# Nanobody variants against a GYD domain-containing protein

The target is a GYD domain-containing protein.

Target sequence: MSTYIILSNLTDEGAKTLKHNPERIKEVNKEFEALGVKVLSQYAVLGPYDFVNIVEGPDNVQMARIAAELSSRGSVRVLTMAAIPIDEFIGSFQKKTDTAELVTSV

Starting nanobody, numbered sequentially along the chain: AVQLQASGGGFVQPGGSLRLSCAASGFTVSSYTMGWFRQAPGKEREFVSYISSYEDSTYYADSVKGRFTISRDNSKNTVYLQMNSLRAEDTATYYCAKFRLFAFGVSVSDVDYWGQGTQVTVSS

In silico complex, binder last:
């Protein structure tokens, strides 16, 4: 399982519906789970996108297929980014450490 | 192949009731938001109701709220619309709809597949 960031935009009609039915957000999140995508956190945001979802998904290939499926249907526009937890990224610079000789001082 | 077969339309007097059925094949109805739209002559197709896959939560257009009830029978892969207290303005062709995944709206552009319509006529 890998971490992904999904930026999404509502259509004009979607925005009208959310004004009167904000609970639709939860209903849509359930559909992610049916596809094996777990929503870890979600934000409504300001700027060129409407929502940010931080999710765990199965792998890049499946997430790319899901994103393509969403785009081909025309209901939302999504941008999907593969994300690396910052501690994993930091750890990738760690070289094998010879620690055996560091504990010789008294 | 995805198919939606709507039935149960007919002629009814004002104040009467009808129950529409939408039998689905090619997918499991409980995994999607399913709904009903209607179109009166010379009008655009408009949203009536949906039932979602999240705890079977429902949503209704203001014009039908309190009179119509959407439901689902997963063992028959079928969605229903119980229409009570019918009025002349409910006269329309009613269409069963499978919503697109991740659709936030309730417009025709949020629908993935349409059923064939069933006619409901409310007249004295």

All structures and outcomes here are computed predictions, and none is a laboratory measurement.

## CDR3 and the target's helices

What happens when the binder's Phe102, in CDR3, changes to Leu?

Prediction: Predicted affinity rises sharply. Like Phe, Leu sits against the target's Val28, Glu31, Phe32, Leu35 and Leu70, and its backbone hydrogen-bonds to Glu31. Next door, the binder's Leu101 gains contact with target Ala34. The smaller, more flexible side chain may settle better into this largely hydrophobic patch. This variant becomes the parent, the best design so far and the basis for further substitutions.

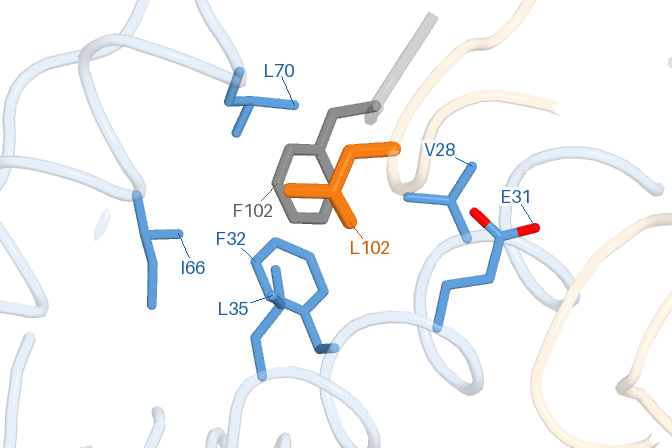
Phe102 to Leu, with the old side chain in gray, the new one in orange, and target Val28, Glu31, Phe32, Leu35, Ile66 and Leu70 in blue. Throughout, dashed lines are the polar contacts of just the one model drawn; a bond that most other predictions lack is treated as absent in the text.

How does the neighboring substitution, Leu101 to Ile, fare?

Prediction: Predicted affinity falls steeply. Ile keeps the contacts with target Glu31 and Leu35 and the backbone hydrogen bond to target Arg73, but no longer reaches Ala34. Ile branches closer to the backbone than Leu, so shape may matter here as well as hydrophobicity.

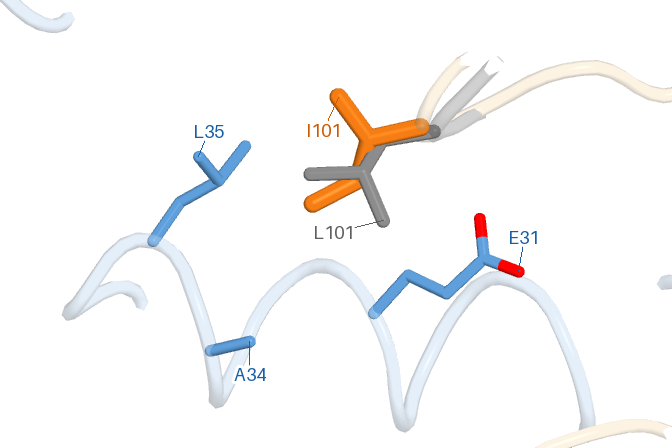
Leu101 to Ile, beside target Glu31, Ala34 and Leu35.

What about an aromatic ring in the same place, Leu101 to Tyr?

Prediction: There is a large fall in predicted affinity. Tyr retains all of Leu's partners, including target Ala34, and binder Tyr59 picks up target His20. However, binder Thr33 loses its hydrogen bond to target Arg24, while binder Leu102 and Phe104 lose contact with target Val28 and Arg24, respectively. The ring may fit only by displacing its neighbors.

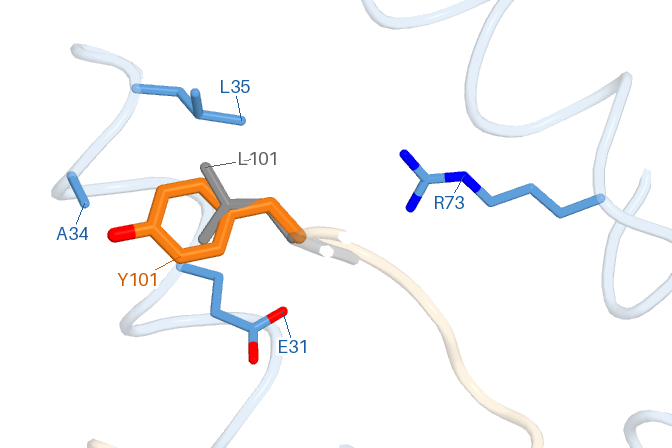
Leu101 to Tyr, with target Glu31, Ala34, Leu35 and Arg73.

Further along CDR3, what does Phe104 to Pro do?

Prediction: Predicted affinity falls far below the parent's. Phe rests against target Leu18, Arg24, Val28 and Ser75, whereas the Pro variant cannot be placed reliably on the target. Pro removes the aromatic ring and restricts the backbone, and either could be responsible.

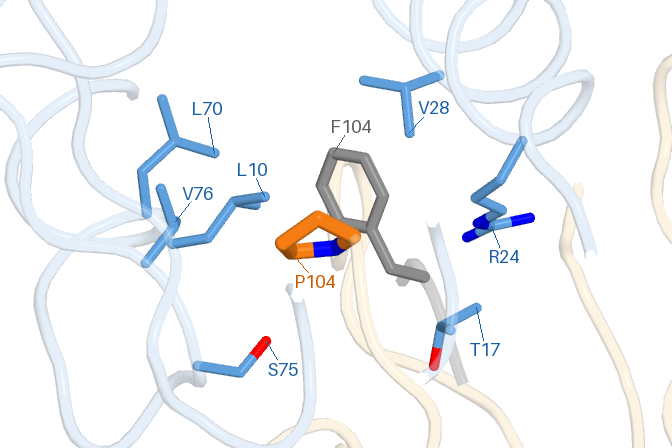
Phe104 to Pro, among target residues including Arg24, Val28, Leu70 and Ser75.

What follows from enlarging the binder's Ala103 to Tyr?

Prediction: Predicted affinity falls sharply. In the parent, this CDR3 residue hydrogen-bonds to target Arg24 through its backbone. With Tyr, no dependable binding arrangement emerges, so crowding of the loop is only a plausible guess.

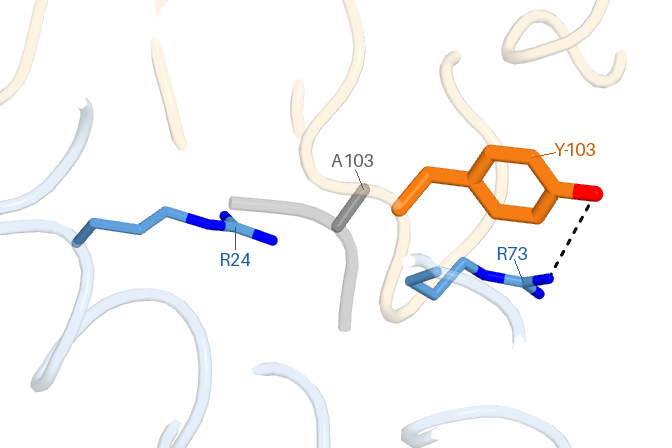
Ala103 to Tyr, near target Arg24 and Arg73.

How does a charge reversal in CDR3, Arg100 to Glu, turn out?

Prediction: It brings a steep fall in predicted affinity. Arg100 lies against the target's Arg73, so an acidic replacement might seem a natural partner. Instead, the nanobody is modelled in a different orientation, with Glu100 touching target Thr17 and hydrogen-bonding to Asn21. A charge pair that looks attractive in one structure need not form after the substitution.

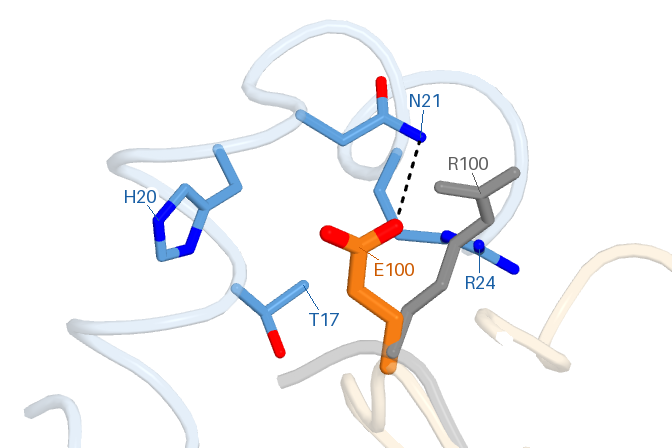
Arg100 to Glu, with the old binder overlaid on the new pose and target Thr17, His20, Asn21 and Arg24 drawn.

## CDR2 and CDR3 around the target's Glu27 and Val28

In CDR2, what is the effect of Ser52 to Tyr?

Prediction: Predicted affinity falls a long way. The small Ser lies against target Glu27, which also takes hydrogen bonds from binder Tyr50 and Ser57. A bulky ring could disturb this polar cluster, although the variant's position is too uncertain to show it.

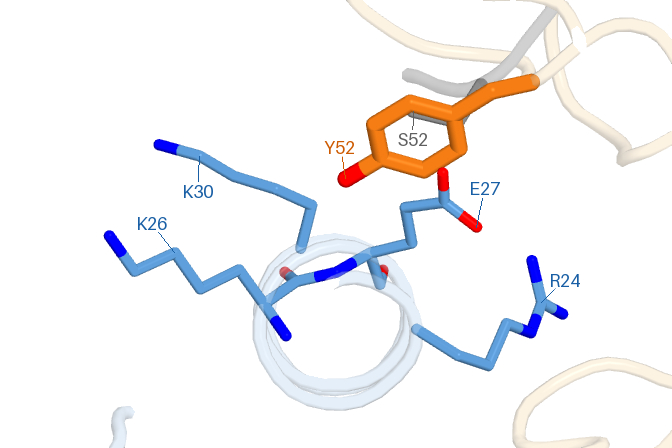
Ser52 to Tyr, alongside target Arg24, Lys26, Glu27 and Lys30.

Back in CDR3, what comes of changing Phe104 to Arg?

Prediction: The fall in predicted affinity is large, and no trustworthy complex is obtained. Phe's partners include the target's hydrophobic Leu18 and Val28 and its positive Arg24. Such surroundings are probably a poor home for another positive charge.

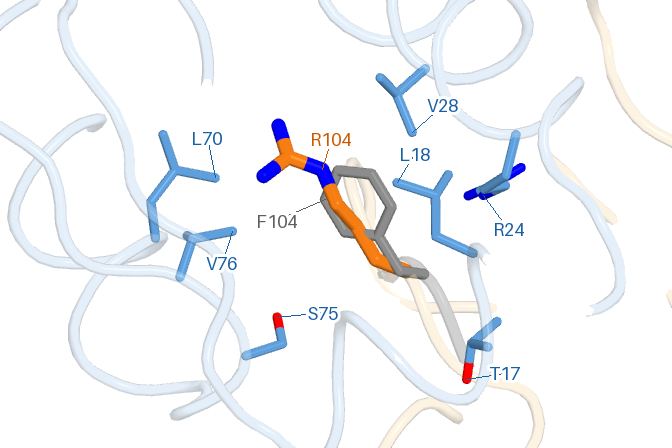
Phe104 to Arg, with target residues including Leu18, Arg24, Val28 and Ser75.

What if CDR2 gives up a hydroxyl group, with Tyr50 to Phe?

Prediction: Predicted affinity falls heavily. Tyr50 hydrogen-bonds to target Asn21 and Glu27 and also leans on Glu27. Phe keeps the ring but cannot make those side-chain bonds, and the variant has no well-defined placement. This suggests that the hydroxyl helps anchor CDR2.

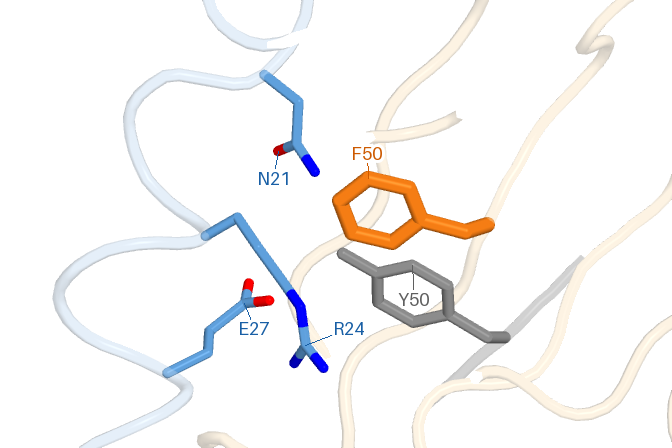
Tyr50 to Phe, next to target Asn21, Arg24 and Glu27.

## CDR3 near the target's Arg73 and Arg24

How does a neutral side chain, from Arg100 to Asn, compare with the parent's?

Prediction: Predicted affinity falls sharply. Asn still touches target Arg73, and binder Phe104 gains contact with target Ile25 and a backbone hydrogen bond to Ser75. Meanwhile, binder Asp110 comes close to the similarly charged target Glu13. That repulsion may contribute, but the contacts do not clearly explain so large a loss.

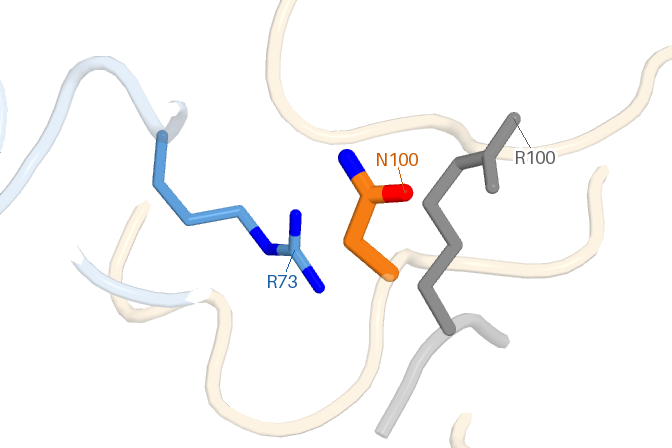
Arg100 to Asn, beside target Arg73.

What does a positive charge one residue along, Leu101 to Arg, bring?

Prediction: A large fall in predicted affinity follows. Leu lies against target Glu31, Ala34 and Leu35, and although Arg could in principle pair with Glu31, the variant finds no convincing position. Taken with the Ile and Tyr results, this points to a preference for both Leu's shape and its nonpolar character.

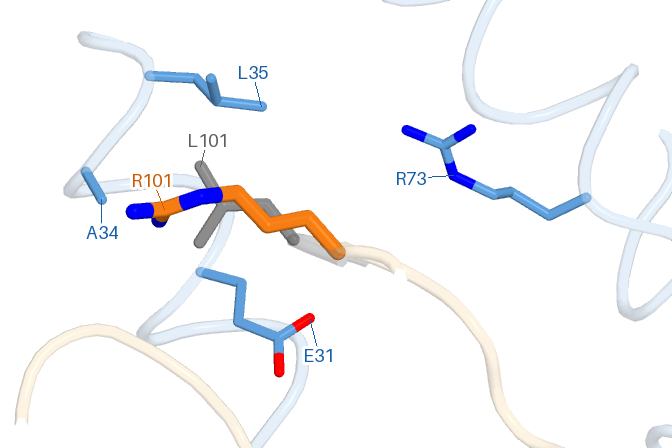
Leu101 to Arg, with target Glu31, Ala34, Leu35 and Arg73.

Where does the binder's Ala103 to Phe stand?

Prediction: Predicted affinity falls, though by less than with Tyr. Phe preserves the backbone hydrogen bond to target Arg24 and adds packing against that residue. Yet binder Thr33 loses its own bond to Arg24, and binder Leu102 loses contact with target Val28. Extra bulk here seems to come at the expense of existing interactions.

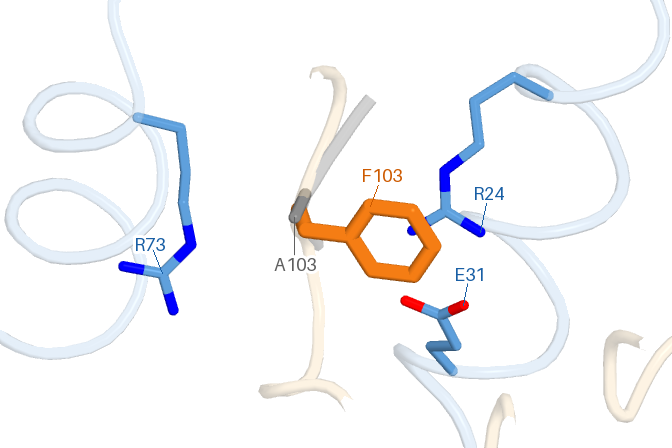
Ala103 to Phe, near target Arg24, Glu31 and Arg73.

What happens when one basic residue replaces another, Arg100 to Lys?

Prediction: Predicted affinity rises. Lys stays against target Arg73, with the like charges close together, and binder Ala103 now touches Arg73 too. Since Glu and Asn both fare poorly, a long, positive side chain may suit this position, with the slimmer Lys fitting better than Arg. The contacts do not explain why a positive charge is favored here. This variant, carrying Lys100 and Leu102, becomes the parent.

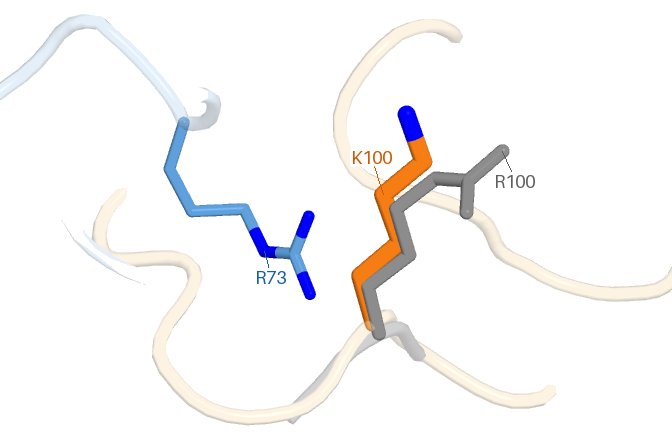
Arg100 to Lys, next to target Arg73.

In this parent, what is the result of trimming Phe104 to Ala?

Prediction: Predicted affinity falls steeply. Phe contacts target Leu18, Arg24, Ile25, Val28 and Ser75, while Ala only grazes Gly14, Thr17, Arg24 and Val28. Binder Lys100 and Ala103 also lose touch with target Arg73. New packing by binder Thr33 and Tyr50 on target Arg24, and by Ser57 on target Glu27, apparently cannot make up for the missing ring.

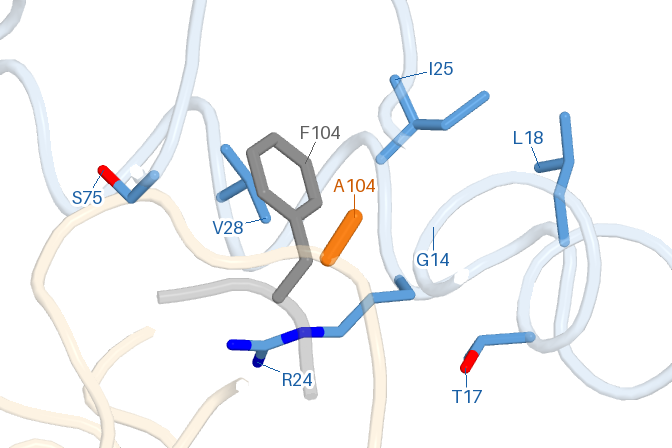
Phe104 to Ala, among target Gly14, Thr17, Leu18, Arg24, Ile25, Val28 and Ser75.

Toward the end of CDR3, how does Asp110 to Thr fare?

Prediction: Predicted affinity falls. Both side chains only brush target Arg73, and the variant even gains contacts with target Arg24, through packing by binder Thr33 and a backbone hydrogen bond from Phe104. These changes do not account for the loss. Asp may supply a longer-range attraction to Arg73 that neutral Thr lacks.

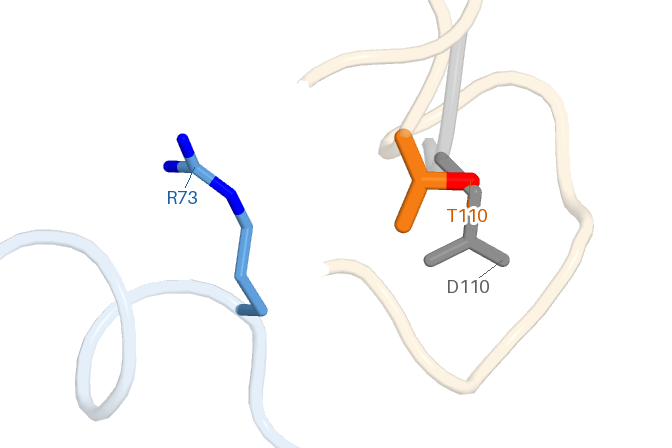
Asp110 to Thr, with target Arg73.

## CDR1 and CDR3 around the target's Arg24

In CDR1, what does Thr33 to Glu do?

Prediction: Predicted affinity falls by a wide margin. Thr hydrogen-bonds to both Arg24 and Glu31 of the target. Glu might attract the former, but it is longer than Thr and could repel the latter. This remains an inference, since the variant's modelled position is unreliable.

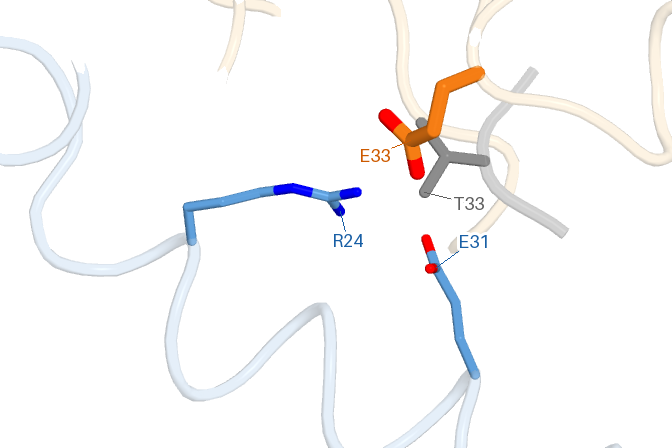
Thr33 to Glu, beside target Arg24 and Glu31.

What if the CDR3 ring gains a hydroxyl, with Phe104 to Tyr?

Prediction: Predicted affinity holds about steady. Tyr keeps target Arg24, Val28 and Ser75 but loses Leu18 and Ile25. Binder Thr33 and Tyr50 gain packing against target Arg24, while binder Ala103 parts from target Arg73. The site appears to accept either ring, and the parent keeps Phe.

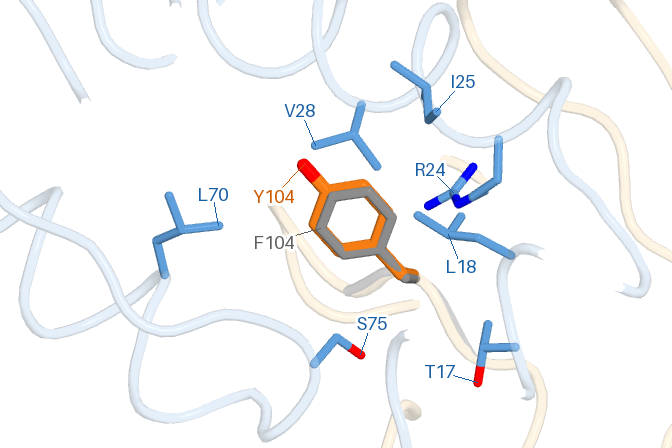
Phe104 to Tyr, with target residues including Leu18, Arg24, Ile25, Val28 and Ser75.

How does a flexible hydrophobic replacement, Phe104 to Met, compare?

Prediction: Predicted affinity falls sharply. Met reaches target Val28 and Ser75 but not Leu18, Arg24 or Ile25, and binder Ala103 again loses target Arg73. Tyr tolerates most of these same losses while staying against Arg24, which suggests that a broad, flat ring matters more than hydrophobicity alone.

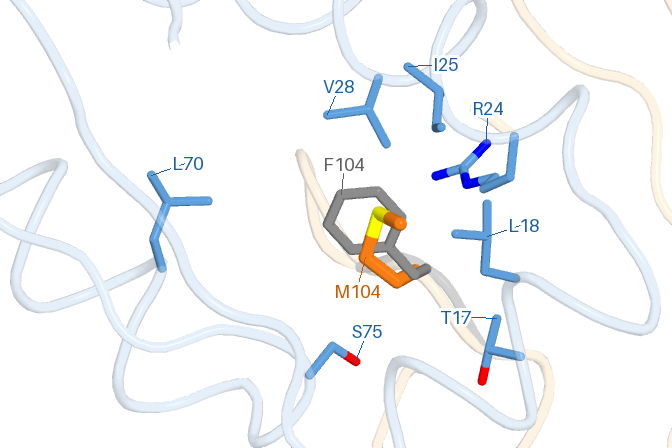
Phe104 to Met, among target residues including Leu18, Arg24, Ile25, Val28 and Ser75.

## The whole interface

The best design combines Phe102 to Leu with Arg100 to Lys. Its predicted affinity is far above that of the starting nanobody, and its interface is modelled with confidence.

Final sequence: AVQLQASGGGFVQPGGSLRLSCAASGFTVSSYTMGWFRQAPGKEREFVSYISSYEDSTYYADSVKGRFTISRDNSKNTVYLQMNSLRAEDTATYYCAKFKLLAFGVSVSDVDYWGQGTQVTVSS

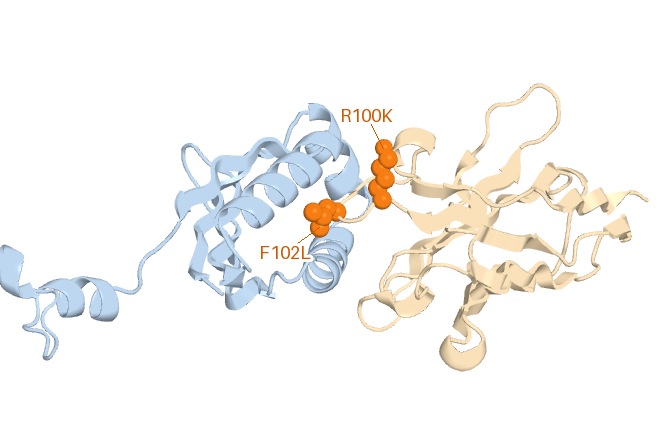
The whole final complex, with the target in pale blue, the binder in pale orange, and the substituted Lys100 and Leu102 side chains as orange spheres.

The predictions favor a binder whose CDR3 residues 100 to 104 fit closely against the target's helices. Leu is preferred over Phe at 102, on the patch formed by target Val28, Phe32, Leu35 and Leu70, and Leu is also preferred at 101, beside target Glu31 and Leu35. Position 103 does best with a small Ala, its backbone bonded to target Arg24. Position 104 calls for an aromatic ring, Phe or Tyr, against target Arg24, Val28 and Ser75. Near target Arg73, Lys is the best residue tried at 100, and Asp outperforms Thr at 110.

Outside CDR3, the predictions favor keeping the hydroxyl-bearing side chains: Thr33 for target Arg24 and Glu31, Tyr50 for target Asn21 and Glu27, and the small Ser52 beside Glu27. Binder Tyr54, Ser57 and Tyr59 also meet the target, but no variant tests them.

The substitutions to avoid, as modelled, are bulky rings at binder positions 52, 101 and 103, Ile at 101, removal of the hydroxyl at 50 and loss of the aromatic ring at 104. A nearby opposite charge on the target is also an unreliable guide, since Glu at 33, Glu at 100 and Arg at 101 each sharply lower predicted affinity.